The surface this binder covered was a stretch of strand and loop beside a helix, where hydrophobic side chains and accessible backbone lay among charged residues, most of them acidic. It belonged to an FMN-dependent dehydrogenase, possibly just one domain of it, and the binder was a nanobody of 117 residues.

The target sequence: MPSFRVIVSVGRLRPGVAAQSVETAAAEAAAELTVVEATGVDAVAGEARLTVRFLADGAEEALRIAEHTVAGVQRCAEVGRWQLTERVGGRWFRRA

The starting nanobody, numbered sequentially rather than by an antibody scheme: EVQLVESGGGLVQTGGSLRLSCTASGSISGFKFMGWYRQVPGTQYELVAGILPGDRLVYEDSVKGRFTISRDNAKNTLYLQMNSLKPEDTGMYYCAGQIYSSRKQSWGQGTQVTVSS

The predicted pose of the binder on its target:
């Protein structure tokens, strides 16, 4: 089953939201629609980036899952740019 | 809510083997997904191996050929056979599953696996 990754730039947290709860919210949103393989958070040049890796049967389904995941993050924080990538042959290719 | 309980973790030398077990409080025949996750120190958890609908198996690349996931529906138990263990396999291992009637995954409390050099 193909593996995908949504990568989300995360901005200001909403009032009362703990930073660690944003990653959990993203994972829970994705898990409503598919199997979550992994999550991660890093900081690049002071900007937080949230990654959710998940399974889907194609790019169209993966895009719907990614949008649903981003909506889950938006309930907790401002969202900047995001992208969808697919793992093929051990490498990641942008699909949206 | 279905409860999941892991067992079989422990300390083992490099090259050794362990078998993890995960027993559910109810029937696992209704799970659309069951799998093993691990948390390596300093990271979040990641899927190690899973059983998907239609008995499709998925494995993380680093464990392919060394780990085998299986289940016994009569015993409501999921297994992970871990062979040729390496120090980088050290971590907390969690059983997780999702039944068709639930929107959320159920998780166990975890079992520690430590692989010494």
């Amino acid at each position: 089953m193909p593996s995908f990754r949504v990568i989300v730039s995360v901005g200001r947290l909403r009032p009362g939201v703990a930073a660690q709860s944003v990653e959990t919210a993203a994972a829970e949103a994705a898990a409503e629609l598919t199997v979550v393989e992994a999550t991660g958070v890093d900081a690049v040049a002071g900007e937080a980036r949230l990654t959710v890796r998940f399974l889907a049967d194609g790019a169209e389904e993966a895009l719907r899952i990614a949008e649903h995941t981003v909506a889950g993050v938006q309930r907790c924080a401002e969202v900047g740019r995001w992208q969808l990538t697919e793992r093929v042959g051990g490498r990641w290719f942008r699909r949206a | 809510e279905v409860q999941l309980v892991e067992s079989g973790g422990g300390l083992v030398q490099t090259g050794g083997s362990l078998r993890l077990s995960c027993t559910a409080s109810g029937s696992i025949s209704g799970f659309k997904f069951m799998g093993w996750y691990r948390q390596v120190p300093g990271t979040q958890y990641e899927l190690v191996a899973g059983i998907l609908p239609g008995d499709r198996l998925v494995y993380e690349d680093s464990v392919k050929g060394r780990f085998t996931i299986s289940r016994d529906n009569a015993k409501n138990t999921l297994y992970l056979q871990m062979n040729s263990l390496k120090p980088e396999d050290t971590g907390m291992y969690y059983c997780a599953g999702q039944i068709y009637s639930s929107r959320k995954q159920s998780w166990g409390q975890g079992t520690q696996v430590t692989v010494s050099s």

Every verdict on binding here, like every structure, came from computation and not from measurement.

At the start, binder F33 rested on target V35, binder L52 on target V35 and L55, and binder V58 on target L55. Framework residues Y37 and L47 hydrogen-bonded to the target backbone at V36 and E37. Salt bridges joined binder R56, D61 and R103 to target D57, R87 and E32, respectively. Each round edited the best design so far, which I'll call the baseline.

## Round 1

The F33M and K104H variant, modelled with the target, was seemingly a much weaker binder. Binder F33, in CDR1, had lain against target V35, while K104, in CDR3, only grazed target E28. The variant could not be placed reliably, and with both edits made together, neither could take the blame alone.

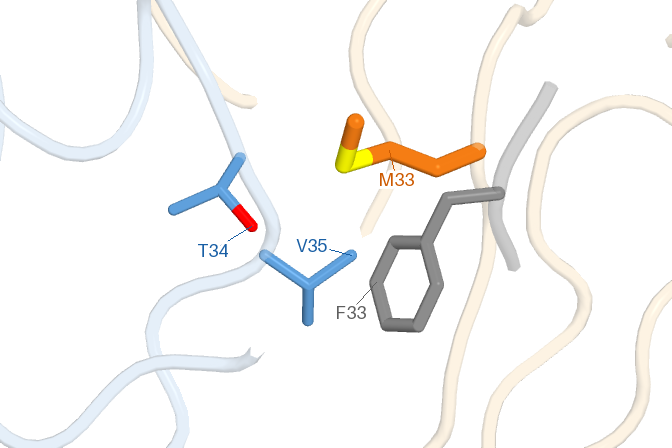
F33M near target T34 and V35, with the old side chain gray, the new one orange and target residues blue. Here and below, any dashes link polar atoms that lie close in one sampled model; the description keeps to bonds found in a majority of the models.

## Round 2

Under L52F, the interface was predicted to become far weaker. This CDR2 leucine had fitted against target V35 and L55, and with phenylalanine no convincing complex emerged. Both are hydrophobic, so the ring's size or shape was the likelier problem.

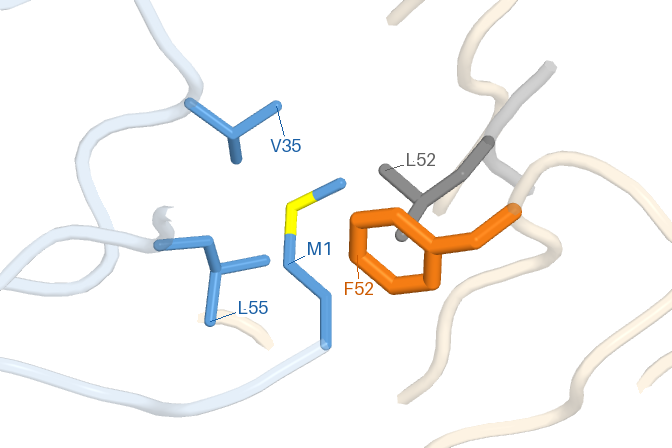
L52F beside target M1, V35 and L55.

## Round 3

Set against the baseline, F33L underperformed badly in the prediction. Leucine replaced the ring on target V35, and the binder no longer had a dependable placement. Hydrophobic character alone was apparently not enough there.

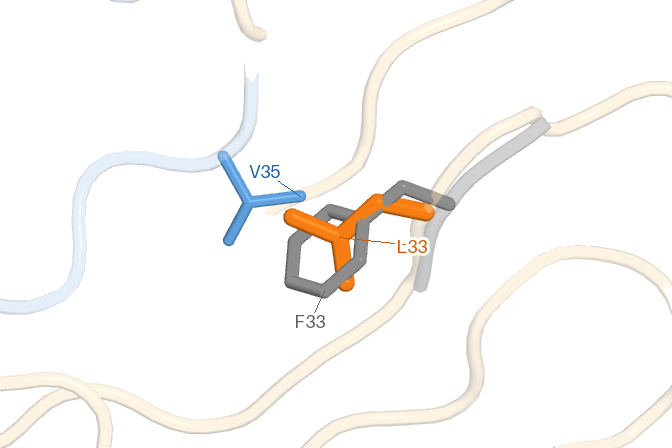
F33L next to target V35.

## Round 4

It would seem that Q98L left predicted affinity far lower. The CDR3 glutamine had only brushed target A31, yet the leucine variant had no trustworthy pose. So faint a contact explained little, though losing a polar tip may have mattered.

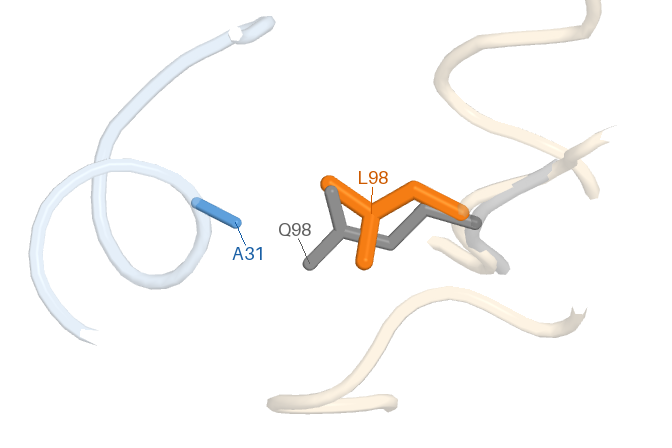
Q98L near target A31, with the variant laid onto the earlier design's pose.

## Round 5

The Q98K variant, modelled in the complex, looked like a stronger binder. Where glutamine had hardly reached target A31, lysine hydrogen-bonded to its backbone. A long side chain ending in a positive charge plausibly suited a spot offering a backbone carbonyl, with acidic target E32 next door. Q98K entered the baseline.

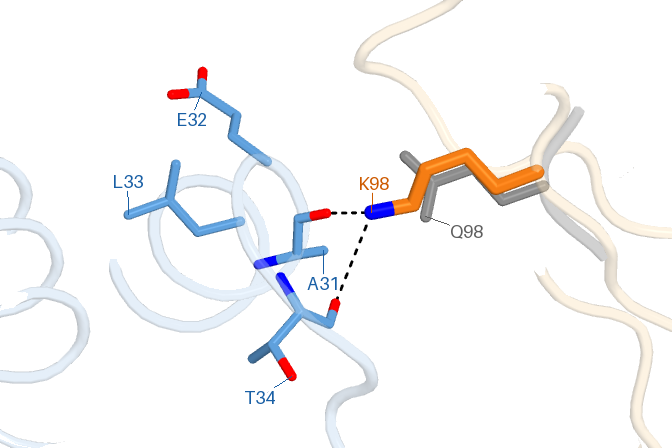
Q98K with target A31, E32, L33 and T34.

## Round 6

With F33W, the computed interface became much stronger. Tryptophan sat on target V35 as phenylalanine had, and its broader ring probably covered the valine more fully. Meanwhile, binder K98 traded its hydrogen bond to target A31 for packing against target E32. The baseline now carried F33W and Q98K.

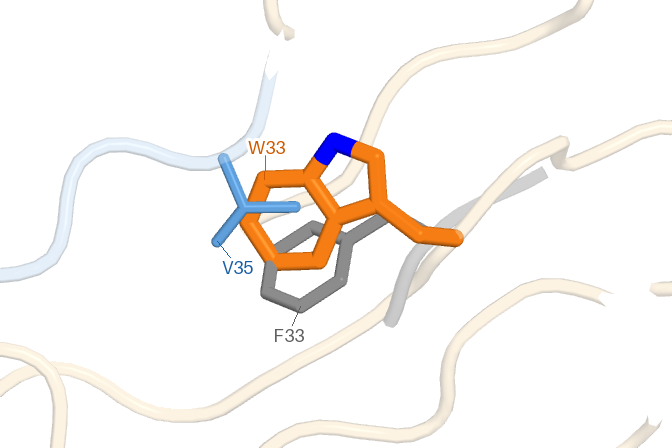
F33W beside target V35.

## Round 7

The pair W33V and K98D fell far short of the baseline in the prediction. Binder W33 had covered target V35, K98 had leaned on target E32, and the variant found no reliable position. Losing the ring and putting an acid near a glutamate were both plausible costs, which this round could not separate.

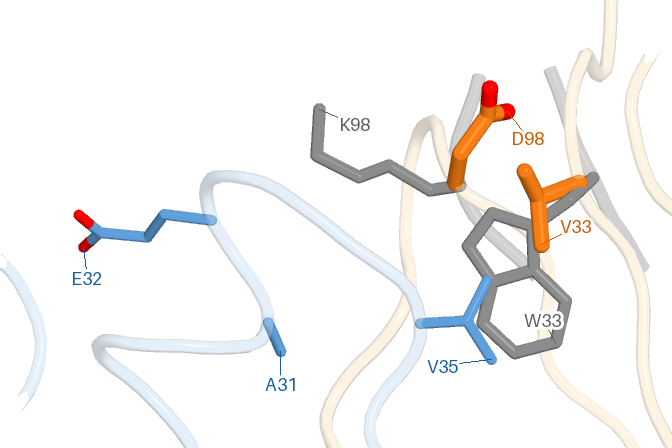
W33V and K98D with target A31, E32 and V35, the variant overlaid on the earlier design's pose.

## Round 8

R56I appeared to lower predicted affinity. In the baseline, this CDR2 arginine lay against target M1, whereas isoleucine kept no lasting contact. The shorter, branched side chain probably lacked the reach.

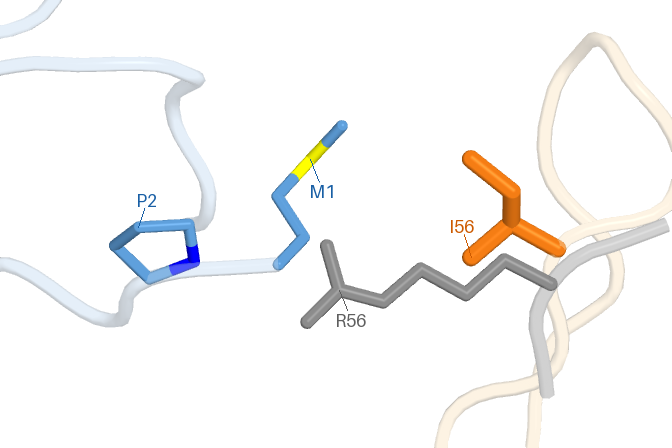
R56I near target M1 and P2.

## Round 9

Modelled with the target, the R103Y variant was seemingly a weaker binder. The CDR3 arginine had both packed against target E32 and formed a salt bridge with it, while tyrosine merely skimmed it. Binder K98 gained hydrogen bonds to the backbone of target A31 and E32, but these apparently did not make up for the lost charge pair.

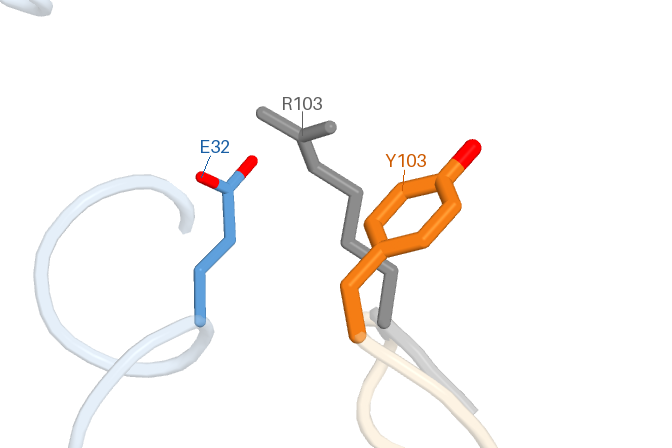
R103Y beside target E32.

## Round 10

Under R56F and K98H, the interface was expected to weaken greatly. Binder R56 had touched target M1, and K98 target E32, but the variant gave no credible complex to inspect. Two flexible, positive side chains had become largely neutral rings, and either edit could have been costly.

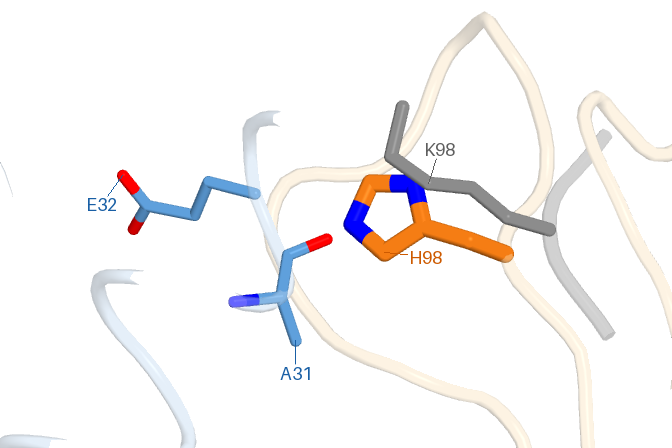
K98H near target A31 and E32.

## Round 11

Compared with the baseline, R56V underperformed in the calculation. Like isoleucine, valine lost the hold on target M1, again suggesting too short a reach. Binder K98 picked up packing against target A31, without rescuing the design.

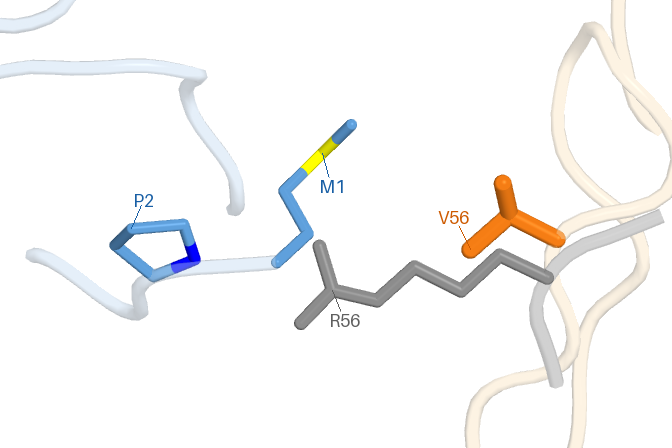
R56V with target M1 and P2.

## Round 12

It would seem that L52F, tried now alongside W33 and K98, left predicted affinity far lower. Phenylalanine met target M1, V35 and L55 just as leucine had, and binder K98 even gained hydrogen bonds to the backbone of target A31 and E32. The contacts did not explain the loss, though a second setback suggested that the ring fitted poorly.

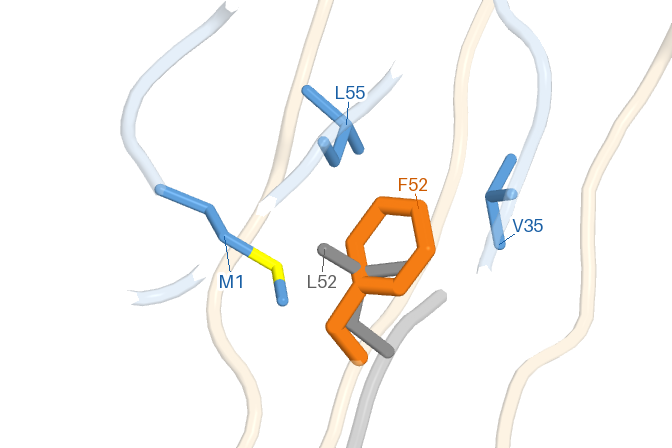
L52F among target M1, V35 and L55.

## Round 13

The W33F and R56K variant, as modelled, was a much weaker binder. Phenylalanine still touched target V35, but lysine did not keep arginine's contact with target M1. Binder K98 switched from packing on target E32 back to bonding with the backbone of target A31. Round 6 implicated the smaller ring, but the share due to R56K remained unknown.

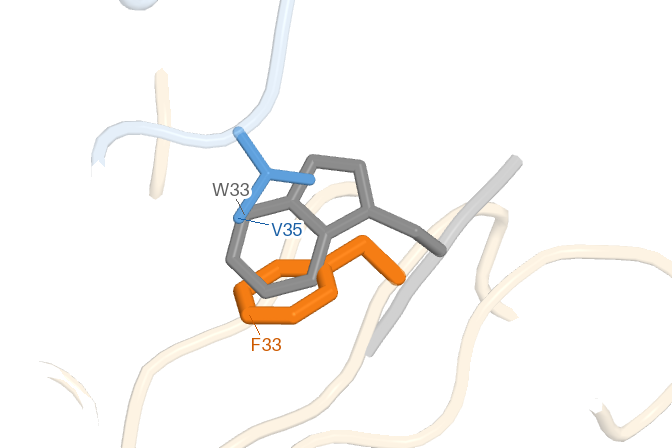
W33F next to target V35.

## Round 14

Under Q105V, the predicted interface became neither stronger nor weaker. Glutamine and valine alike only grazed target A31, as one might expect of a peripheral CDR3 position. Binder K98 gained hydrogen bonds to the backbone of target A31 and E32, to no evident benefit. The edit was not kept.

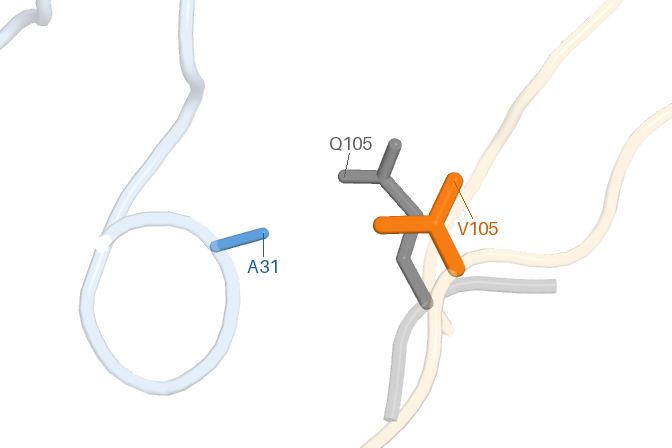
Q105V near target A31.

## Round 15

V58P trailed the baseline by a wide margin in the prediction. Proline kept this CDR2 position against target L55, but binder L52 lost its contact with target M1. Proline restricts the backbone and removes an amide hydrogen, so it may have distorted this part of the binder.

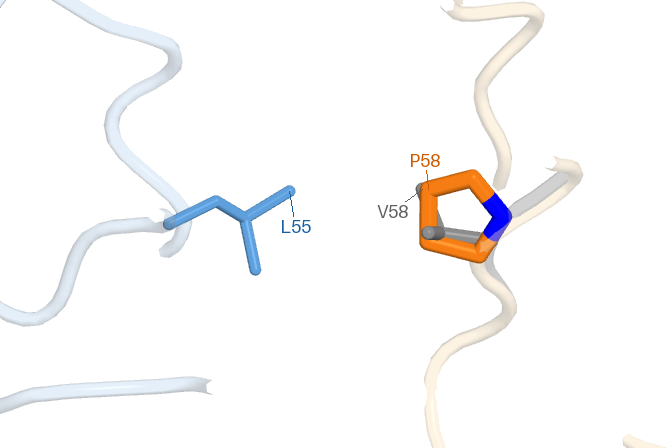
V58P beside target L55.

## Round 16

K32S seemed to leave predicted affinity about where it was. The CDR1 lysine had scarcely reached target L33, and serine made no persistent contact, so there was probably little to lose. Binder K98 gained a hydrogen bond to the backbone of target E32. The baseline kept K32.

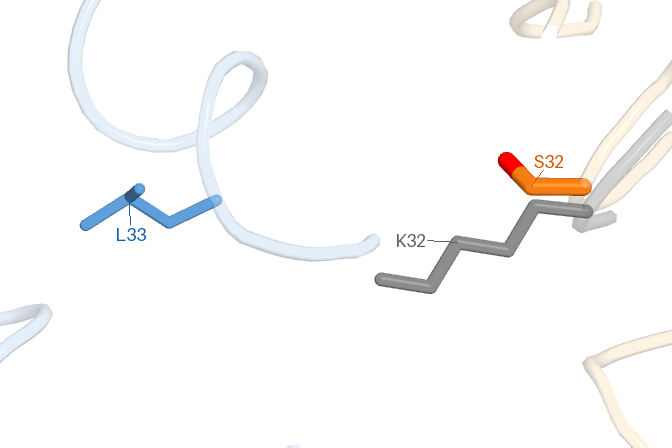
K32S near target L33.

## Round 17

In the modelled complex, the W33M variant looked like a far weaker binder. With the ring on target V35 gone, the nanobody could not be positioned with confidence. Flexible methionine presumably could not stand in for a broad, rigid face.

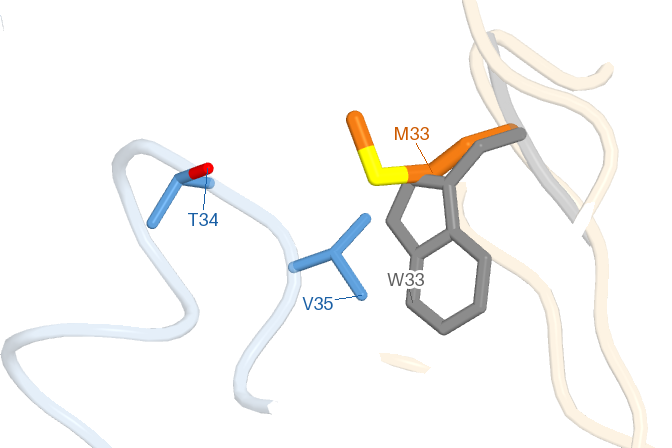
W33M with target T34 and V35.

## Round 18

With L52V and V58W, the interface was predicted to become stronger. Valine preserved leucine's contacts with target M1, V35 and L55, while tryptophan kept target L55 and extended to target E37. Binder P53 also settled against target M1. Trimming one side chain while enlarging another may have seated CDR2 better, but neither edit was tried alone. Both joined the baseline.

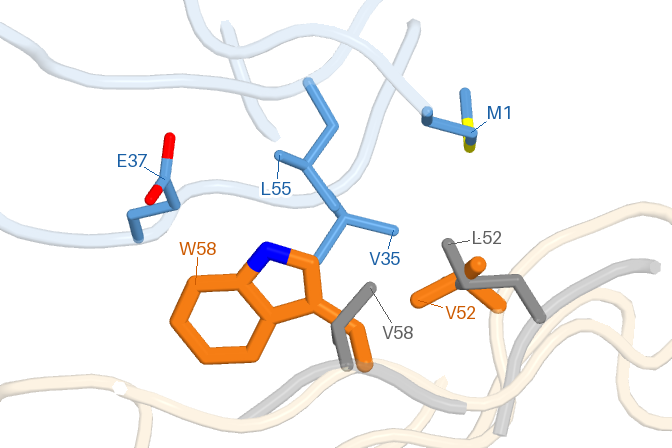
L52V and V58W with target M1, V35, E37 and L55.

## Round 19

Set against the new baseline, W33V underperformed severely in the prediction. Tryptophan had covered target V35, and with valine no reliable pose remained. Even with the revised CDR2, the binder apparently depended on an aromatic ring here.

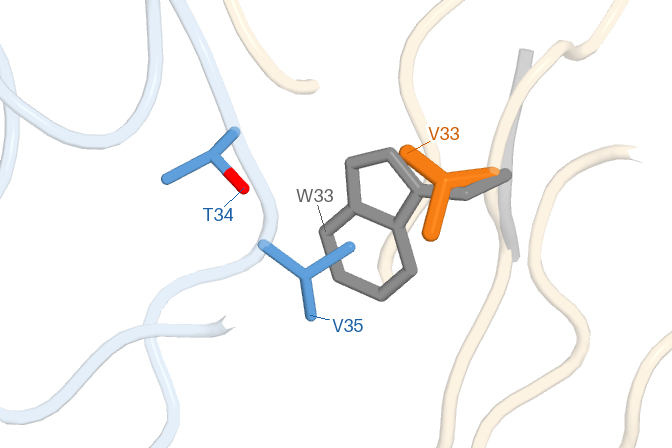
W33V near target T34 and V35, with the variant superimposed on the earlier design's pose.

## What the predictions favored

The best design came from round 18 and carried F33W, L52V, V58W and Q98K. It was predicted to bind far better than the start, with a confidently modelled interface.

Its sequence: EVQLVESGGGLVQTGGSLRLSCTASGSISGFKWMGWYRQVPGTQYELVAGIVPGDRLWYEDSVKGRFTISRDNAKNTLYLQMNSLKPEDTGMYYCAGKIYSSRKQSWGQGTQVTVSS

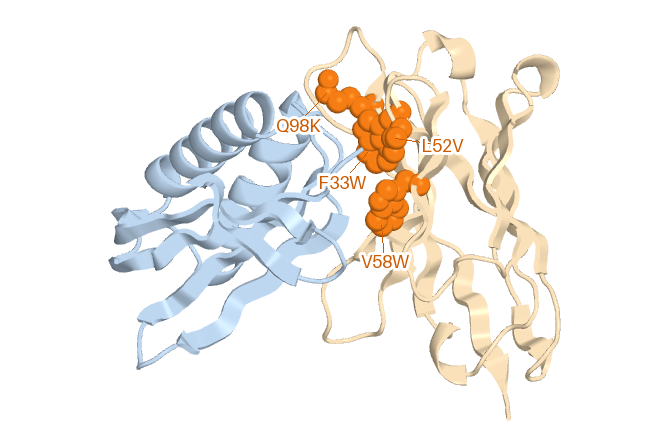
The whole final complex, with the target pale blue, the binder pale orange and the side chains that differ from the start as orange spheres.

So what did this target want? Above all, the predictions favored a broad aromatic side chain at binder position 33, over target V35, with tryptophan well ahead of phenylalanine. Beside it, they favored a modest aliphatic residue at 52, against target M1, V35 and L55. The best combination tried paired valine there with tryptophan at 58, which spanned target E37 and L55.

Around that hydrophobic patch, they favored long, positive side chains: binder K98 and R103 at target E32, and binder R56 reaching target M1 and D57. The framework also took part, with binder Y37 and L47 bonding to the target backbone, D61 pairing with target R87, and Q44 bonding to target E23. Those positions were never edited, so their importance went untested. Binder positions 32 and 105 each tolerated the one edit tried.

The predictions argued against a non-aromatic residue at binder position 33, phenylalanine at 52, proline at 58, leucine at 98, and giving up the arginine at 56 or 103. They also cautioned against judging an edit by new hydrogen bonds alone, since binder K98 gained them in several designs that fared no better, or worse.